# A helical minibinder against a winged helix-turn-helix regulator

A histidine on a short loop, just ahead of a proline that begins a helix, is the landmark of this site. The target is a winged helix-turn-helix transcriptional regulator from Verrucomicrobiales, possibly one domain of a longer protein, and the binder has 94 residues. All structures here are computed, so every effect on binding is a prediction.

Target sequence: MAFAKTEQFDPEIIEMATFASALSHPARITLLKYLLDHPDCRCSELVDTLPLSQPSCSRHLAELRKAGLVEGSQMGNEVRYHLKSERIKRFCDAFHCTLNP

Starting binder: GDGDEDEEEAEVRALMAQEVNGLAAFDDGEIYREARRRDPEGFRRYLAEFDELHDEFERALKSGDPRRMRRMLRRMMRLRRRFRRDFERARRRQ

The predicted pose of the binder on its target:
């Protein structure tokens, strides 16, 4: 009796790995930590907080948005960013960890 | 199941939990600012290393290959542990 598990991961592992990939950078942890304390930040405020190049900071925000951990809202002529707290809490519960969202 | 594939998936799950828990400790913001202030060139090198590993990890994830994912997770853990160790040594000297 053989089951064909060799060609793919469990879907839950893939979803968890996507989340871990988004968090596997100190710059992204710093962004999340800042947003926890300062909700609805403008992009300019986030760039000033992280001593990264502009392209790197934009890339990290894009990775966090792609993973569903951060969303941007258009407010007037600016985009403001905030945490997707319920999603972060769900993954932290699954990994038995705490991020203070 | 049984066999090597289930064991490999279990190891990948364990390594992912370890990495997420290490990142979720969430003290890295202060280390981050201090590291840039003390050694901006070294800080940029560390970030470049993380960026390269992240690109490789995304490829490993898309491949669905547990051995490749395990290898990448271990490299990411080593980089995170090295970064934290270097910062803690610097703190203790003060």
């Amino acid at each position: 009796m053989a089951f064909a598990k060799t060609e793919q991961f469990d879907p839950e592992i893939i979803e968890m790995a996507t989340f871990a990939s988004a968090l596997s950078h100190p710059a992204r942890i710093t962004l999340l930590k800042y947003l926890l304390d300062h909700p609805d930040c403008r992009c300019s405020e986030l760039v000033d907080t992280l001593p990264l190049s502009q392209p790197s900071c934009s890339r990290h925000l894009a990775e966090l948005r792609k993973a569903g951990l951060v969303e941007g809202s258009q407010m007037g002529n600016e985009v403001r960013y905030h945490l997707k707290s319920e999603r972060i809490k769900r993954f932290c519960d699954a990994f038995h960890c705490t991020l203070n969202p | 199941g049984d066999g090597d594939e289930d064991e490999e998936e279990a190891e990948v799950r364990a390594l992912m939990a370890q990495e997420v828990n290490g990142l979720a400790a969430f003290d890295d913001g202060e280390i981050y600012r201090e590291a840039r202030r003390r050694d901006p060139e070294g800080f940029r090198r560390y970030l470049a290393e993380f960026d390269e590993l992240h690109d490789e990890f995304e490829r490993a994830l898309k491949s669905g290959d547990p051995r490749r994912m395990r290898r990448m997770l271990r490299r990411m853990m080593r980089l995170r542990r090295r970064f934290r160790r270097d910062f803690e040594r610097a703190r203790r000297r003060q």

Initially, binder helix 3 runs past the target's Ser21, His25 and Pro26, while helix 1 lies against Phe9, Ala20, Phe95 and Cys97. Each trial modifies the incumbent, the best design so far, and is compared with it.

## The faces of helices 1, 2 and 3

Trial 1 combines M16W with Y32M and underperforms badly in silico. The binder's Met16, on helix 1, rests against the target's Met16 and Ala17, while its Tyr32, on helix 2, covers Pro26 and Thr30. The variant has no reliable pose, so crowding by tryptophan and loss of the tyrosine ring are only possible explanations.

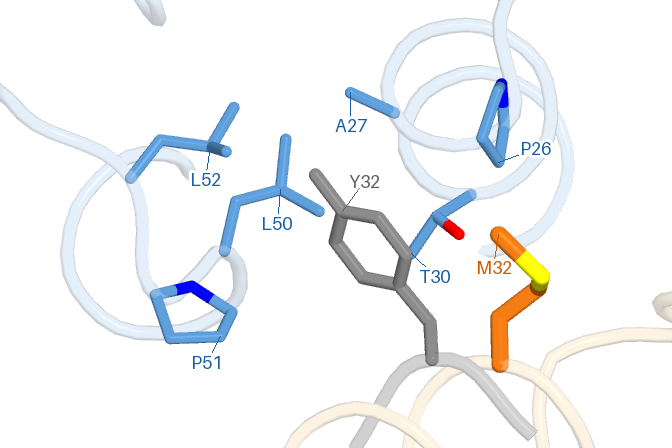
Y32M, overlaid on the earlier pose near the target's Pro26 and Thr30, with the old side chain gray, the new one orange and target residues blue. Only one of the repeated predictions is pictured each time, with dashes for its possible hydrogen bonds; the discussion ignores those that don't recur across predictions.

With F57Y, trial 2 underperforms. The binder's Phe57, on helix 3, lies against the target's Ser21. The added hydroxyl may be hard to accommodate there, although the variant cannot be placed with confidence.

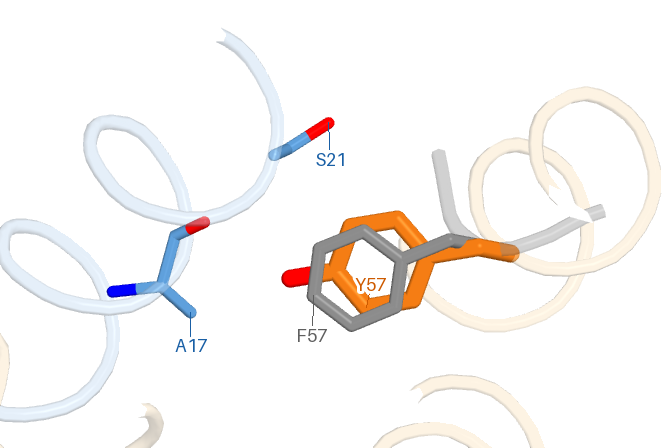
F57Y, overlaid on the earlier pose beside the target's Ala17 and Ser21.

Trial 3, N21F with F26Y, falls far below the incumbent. On binder helix 1, Asn21 touches the target's Cys97 and Phe26 has no steady partner. Replacing a small amide with a ring could disturb that fit, but the binding arrangement is too uncertain to tell.

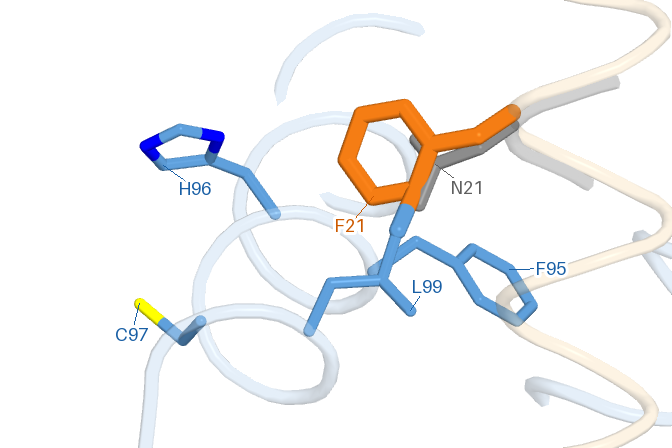
N21F beside the target's Phe95, His96, Cys97 and Leu99.

F50S and F57Q together underperform in trial 4. These helix 3 phenylalanines cover the target's His25 and Pro26, and its Ser21, respectively. Smaller polar side chains plausibly give up useful packing, though no dependable pose emerges.

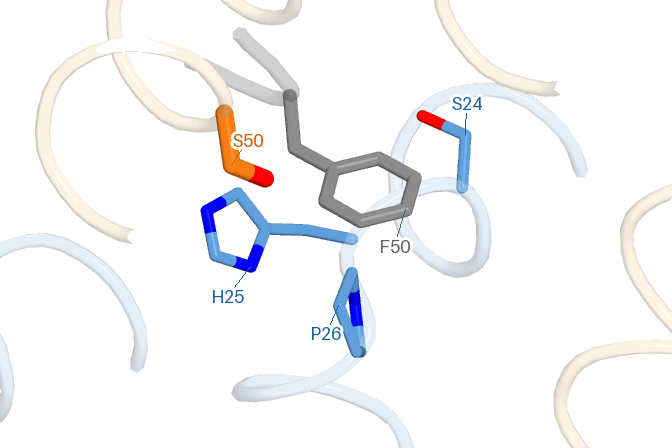
F50S near the target's Ser24, His25 and Pro26.

Trial 5 pairs F26H with L47K and underperforms by a wide margin. The binder's Phe26 has no lasting target contact, whereas its Leu47, on helix 3, nestles against His25, Pro26 and Leu52. Burying a lysine there could be costly, but the pose is unresolved and either substitution may contribute.

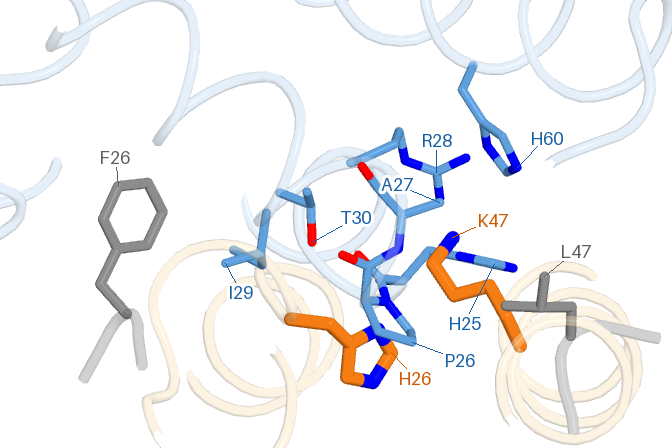
L47K and F26H, overlaid on the earlier pose near the target's His25, Pro26 and Ile29.

## Helix 3 and the target's histidine loop

N21Q with L61A leaves predicted performance about level in trial 6. The binder's Gln21 keeps the contact with Cys97, while Ala61 on helix 3 only grazes Ile14 and Ala17, where leucine sat against Ala17. The salt bridge from binder Asp51 to target Arg59 also disappears, with no evident net cost. Neither substitution is kept.

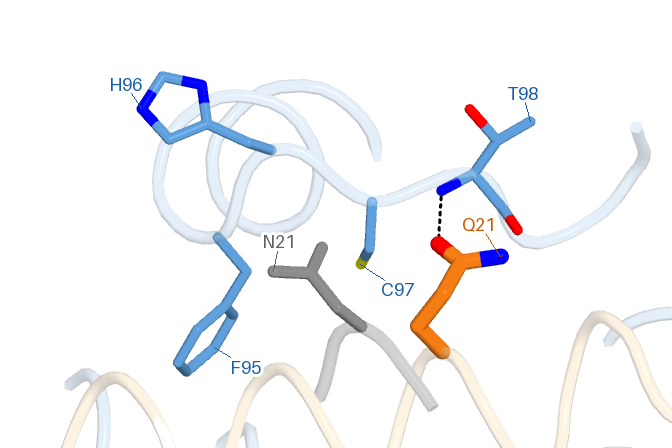
N21Q near the target's Phe95, Cys97 and Thr98.

Trial 7, H54Q, also matches the incumbent, which stays. The binder's His54, on helix 3, hydrogen-bonds to the target's Ser21 and Arg28. Glutamine loses the packing and backbone bond at Ser21 but still bonds to both residues, suggesting that an amide can supply the necessary polar groups.

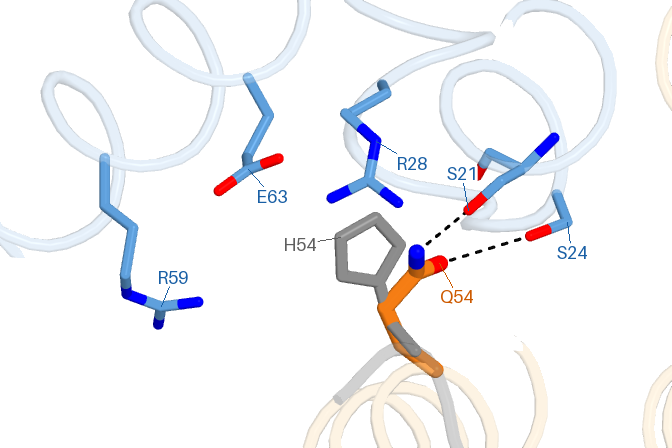
H54Q beside the target's Ser21 and Arg28.

Trial 8 introduces L47F and F50Y and outperforms in silico. The binder's Phe47 retains the target's His25 and Pro26 and trades Leu52 for Ala27, while Tyr50 covers His25 and Pro26 as phenylalanine did. Binder Arg33 also gains a hydrogen bond to the backbone of Thr49. Aromatic rings often sit well against proline and histidine, which may explain the gain, though the substitutions cannot be credited separately. Both carry forward.

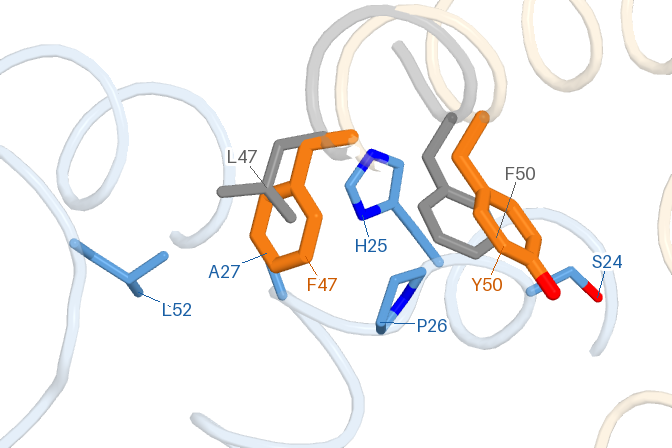
L47F and F50Y around the target's His25, Pro26 and Ala27.

H54F with E58D underperforms severely in trial 9. Phenylalanine cannot make the hydrogen bonds from binder position 54 to the target's Ser21 and Arg28, and aspartate preserves the negative charge that binder Glu58 holds near target Glu63. Given the tolerance for glutamine at 54, lost polar bonding is a reasonable suspect, but there is no trustworthy pose to check.

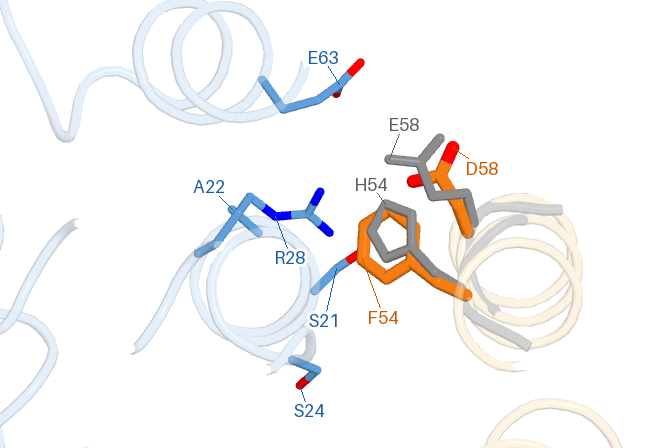
H54F and E58D near the target's Ser21, Arg28 and Glu63.

## Along helix 1

D27S alone, in trial 10, outperforms by a large margin and becomes the incumbent. The binder's Asp27, at the end of helix 1, lies against the target's Ile29 and hydrogen-bonds to Thr30. Serine gives up Thr30 but keeps Ile29 and a backbone hydrogen bond to Lys33. Elsewhere, binder Tyr32 reaches Pro51 and Phe43 reaches Leu52, while a few other contacts lapse. A small neutral residue may be easier to bury beside Ile29 than a carboxylate.

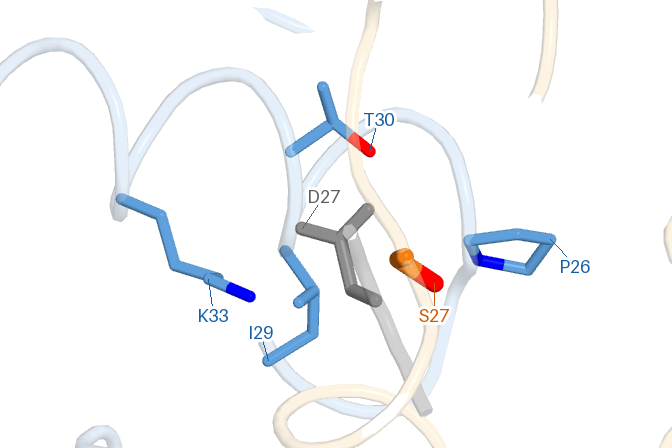
D27S beside the target's Ile29, Thr30 and Lys33.

Trial 11, E9W with E19L, makes no appreciable difference and is set aside. The binder's Trp9 meets the target's Phe9 as glutamate did, and Leu19 turns a glancing contact with Ser24 into firmer packing. Extra hydrophobic surface at these helix 1 positions brings no apparent net benefit.

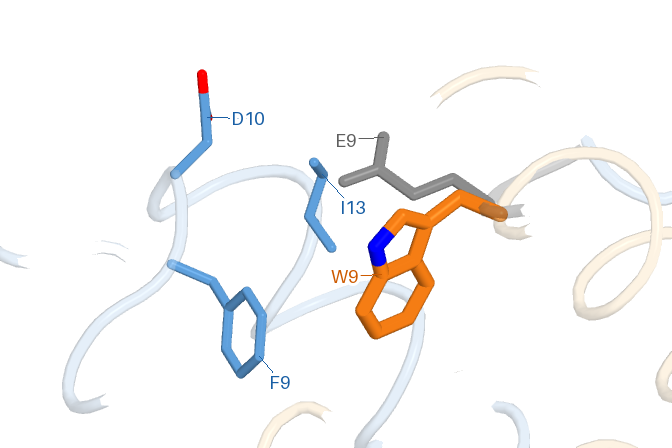
E9W near the target's Phe9 and Ile13.

In trial 12, E9L and R33S underperform heavily. The binder's Leu9 still touches the target's Phe9. On helix 2, however, Ser33 loses the arginine's hydrogen bonds to the backbone of Asp48 and Thr49 and its contact with Pro51. The shorter reach is the likelier cause, although it is not tested alone.

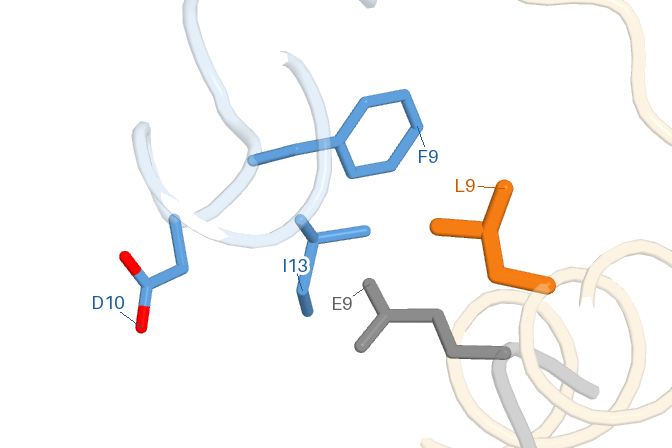
E9L near the target's Phe9 and Ile13.

Trial 13 joins N21Q to A24I and outperforms the incumbent. The binder's Ala24 touched the target's Leu99 and made a backbone hydrogen bond to Lys33; isoleucine instead fits among Ile29, Phe91, Cys97 and Leu99. Binder Gln21 bonds to the backbone of Phe95, replacing the asparagine's contacts with Cys97 and Thr98. The pose shifts, bringing binder Val20 against Phe91 and Phe95. Filling this hydrophobic patch is an attractive explanation, but the earlier neutral N21Q trial had another partner and background and cannot apportion the credit. Both substitutions are kept.

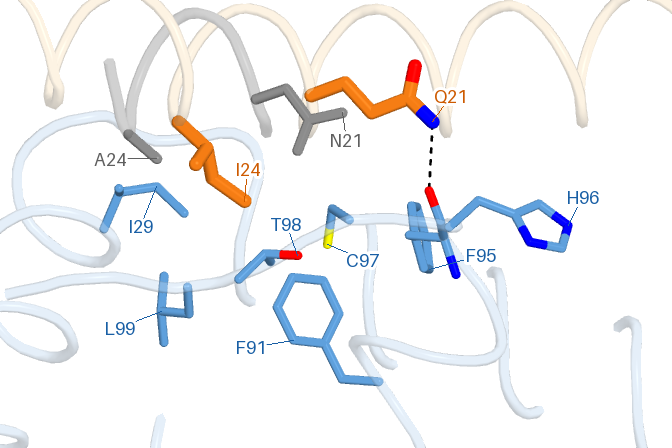
A24I and N21Q among the target's Ile29, Phe91, Phe95, Cys97 and Leu99.

## Across helices 1 and 3

M16I with F47N performs far worse in silico in trial 14. As the pose moves, binder position 16 exchanges the target's Met16 and Ala20 for Ala17 and Phe95. Binder Asn47 touches only His25, where phenylalanine also covered Pro26, Ala27, Pro51 and Leu52. Together with the lysine variant, this suggests that position 47 needs nonpolar bulk, though both trials include a second substitution.

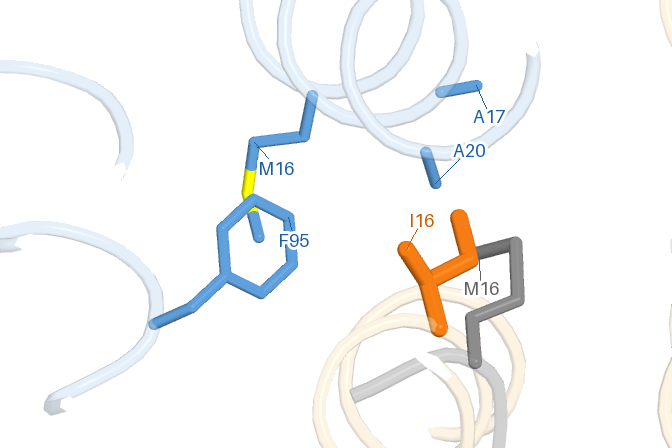
M16I near the target's Met16, Ala17, Ala20 and Phe95.

Trial 15, R13M with Y50F, substantially underperforms. The binder's Arg13, on helix 1, forms a salt bridge with the target's Glu12 and leans on Met16; methionine touches Phe95 instead. Binder Phe50 still covers His25 and Pro26, but the pose shifts and Val20 and Ile24 lose Phe95 and Phe91, respectively. The missing charge pair may unsettle helix 1, although a role for the tyrosine hydroxyl cannot be excluded.

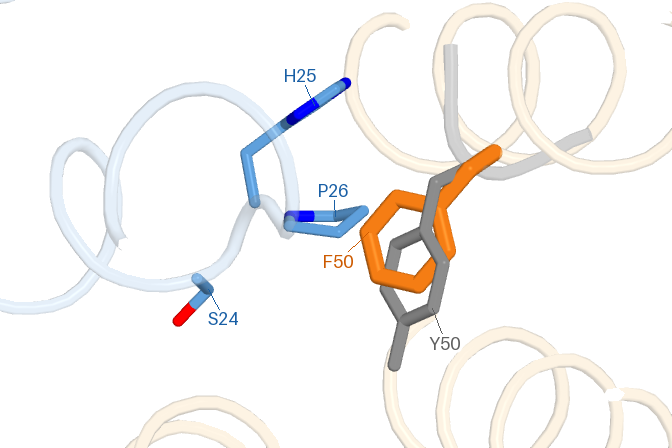
Y50F beside the target's Ser24, His25 and Pro26.

Trial 16 combines E9D and R44S and ranks far behind the incumbent. The binder's Glu9 only brushes the target's Ile13, and aspartate has no consistent contact. On helix 3, Ser44 scarcely reaches Pro51, against which arginine rested. These modest contact changes do not fully explain so large a drop.

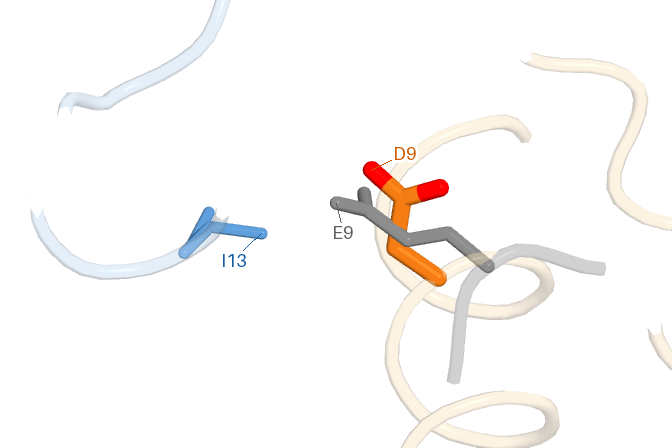
E9D near the target's Ile13.

## The assembled interface

The best design is the one from trial 13, carrying N21Q, A24I, D27S, L47F and F50Y. It far outperforms the starting binder in silico, and its interface is predicted with confidence.

Final binder: GDGDEDEEEAEVRALMAQEVQGLIAFSDGEIYREARRRDPEGFRRYFAEYDELHDEFERALKSGDPRRMRRMLRRMMRLRRRFRRDFERARRRQ

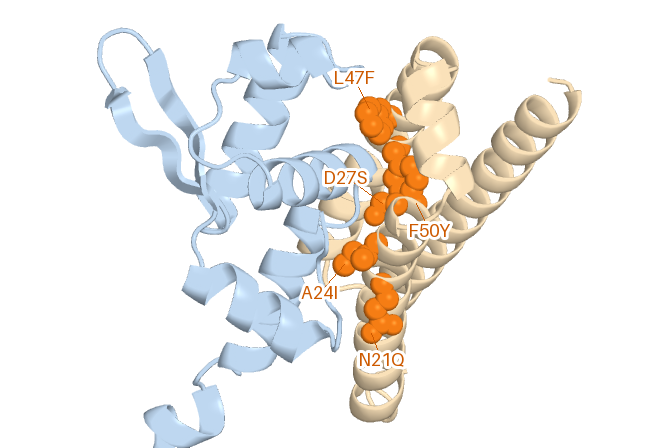
The final complex, with the target pale blue, the binder pale orange and side chains that differ from the start as orange spheres.

## What the target wants

The predictions favor nonpolar packing in two regions. On binder helix 1, Val20 and Ile24 fit the patch formed by the target's Ile29, Phe91, Phe95 and Leu99, with Gln21 bonding to the backbone alongside. On helix 3, aromatic residues at 47 and 50 cover the target's His25 and Pro26, with Phe47 extending to Pro51 and Leu52. The clearest single preference is serine over aspartate at binder position 27.

Around these regions, the models favor a hydrogen-bonding histidine or glutamine at binder position 54, phenylalanine over tyrosine at 57, and keeping the arginines at 13, 33 and 44. They argue against polar residues at 47, serine at 50, and aromatic bulk at 16 or 21. Apart from the findings at 27 and 57 and the tolerance for glutamine at 54, these preferences rest on paired substitutions or modeled contacts and remain tentative.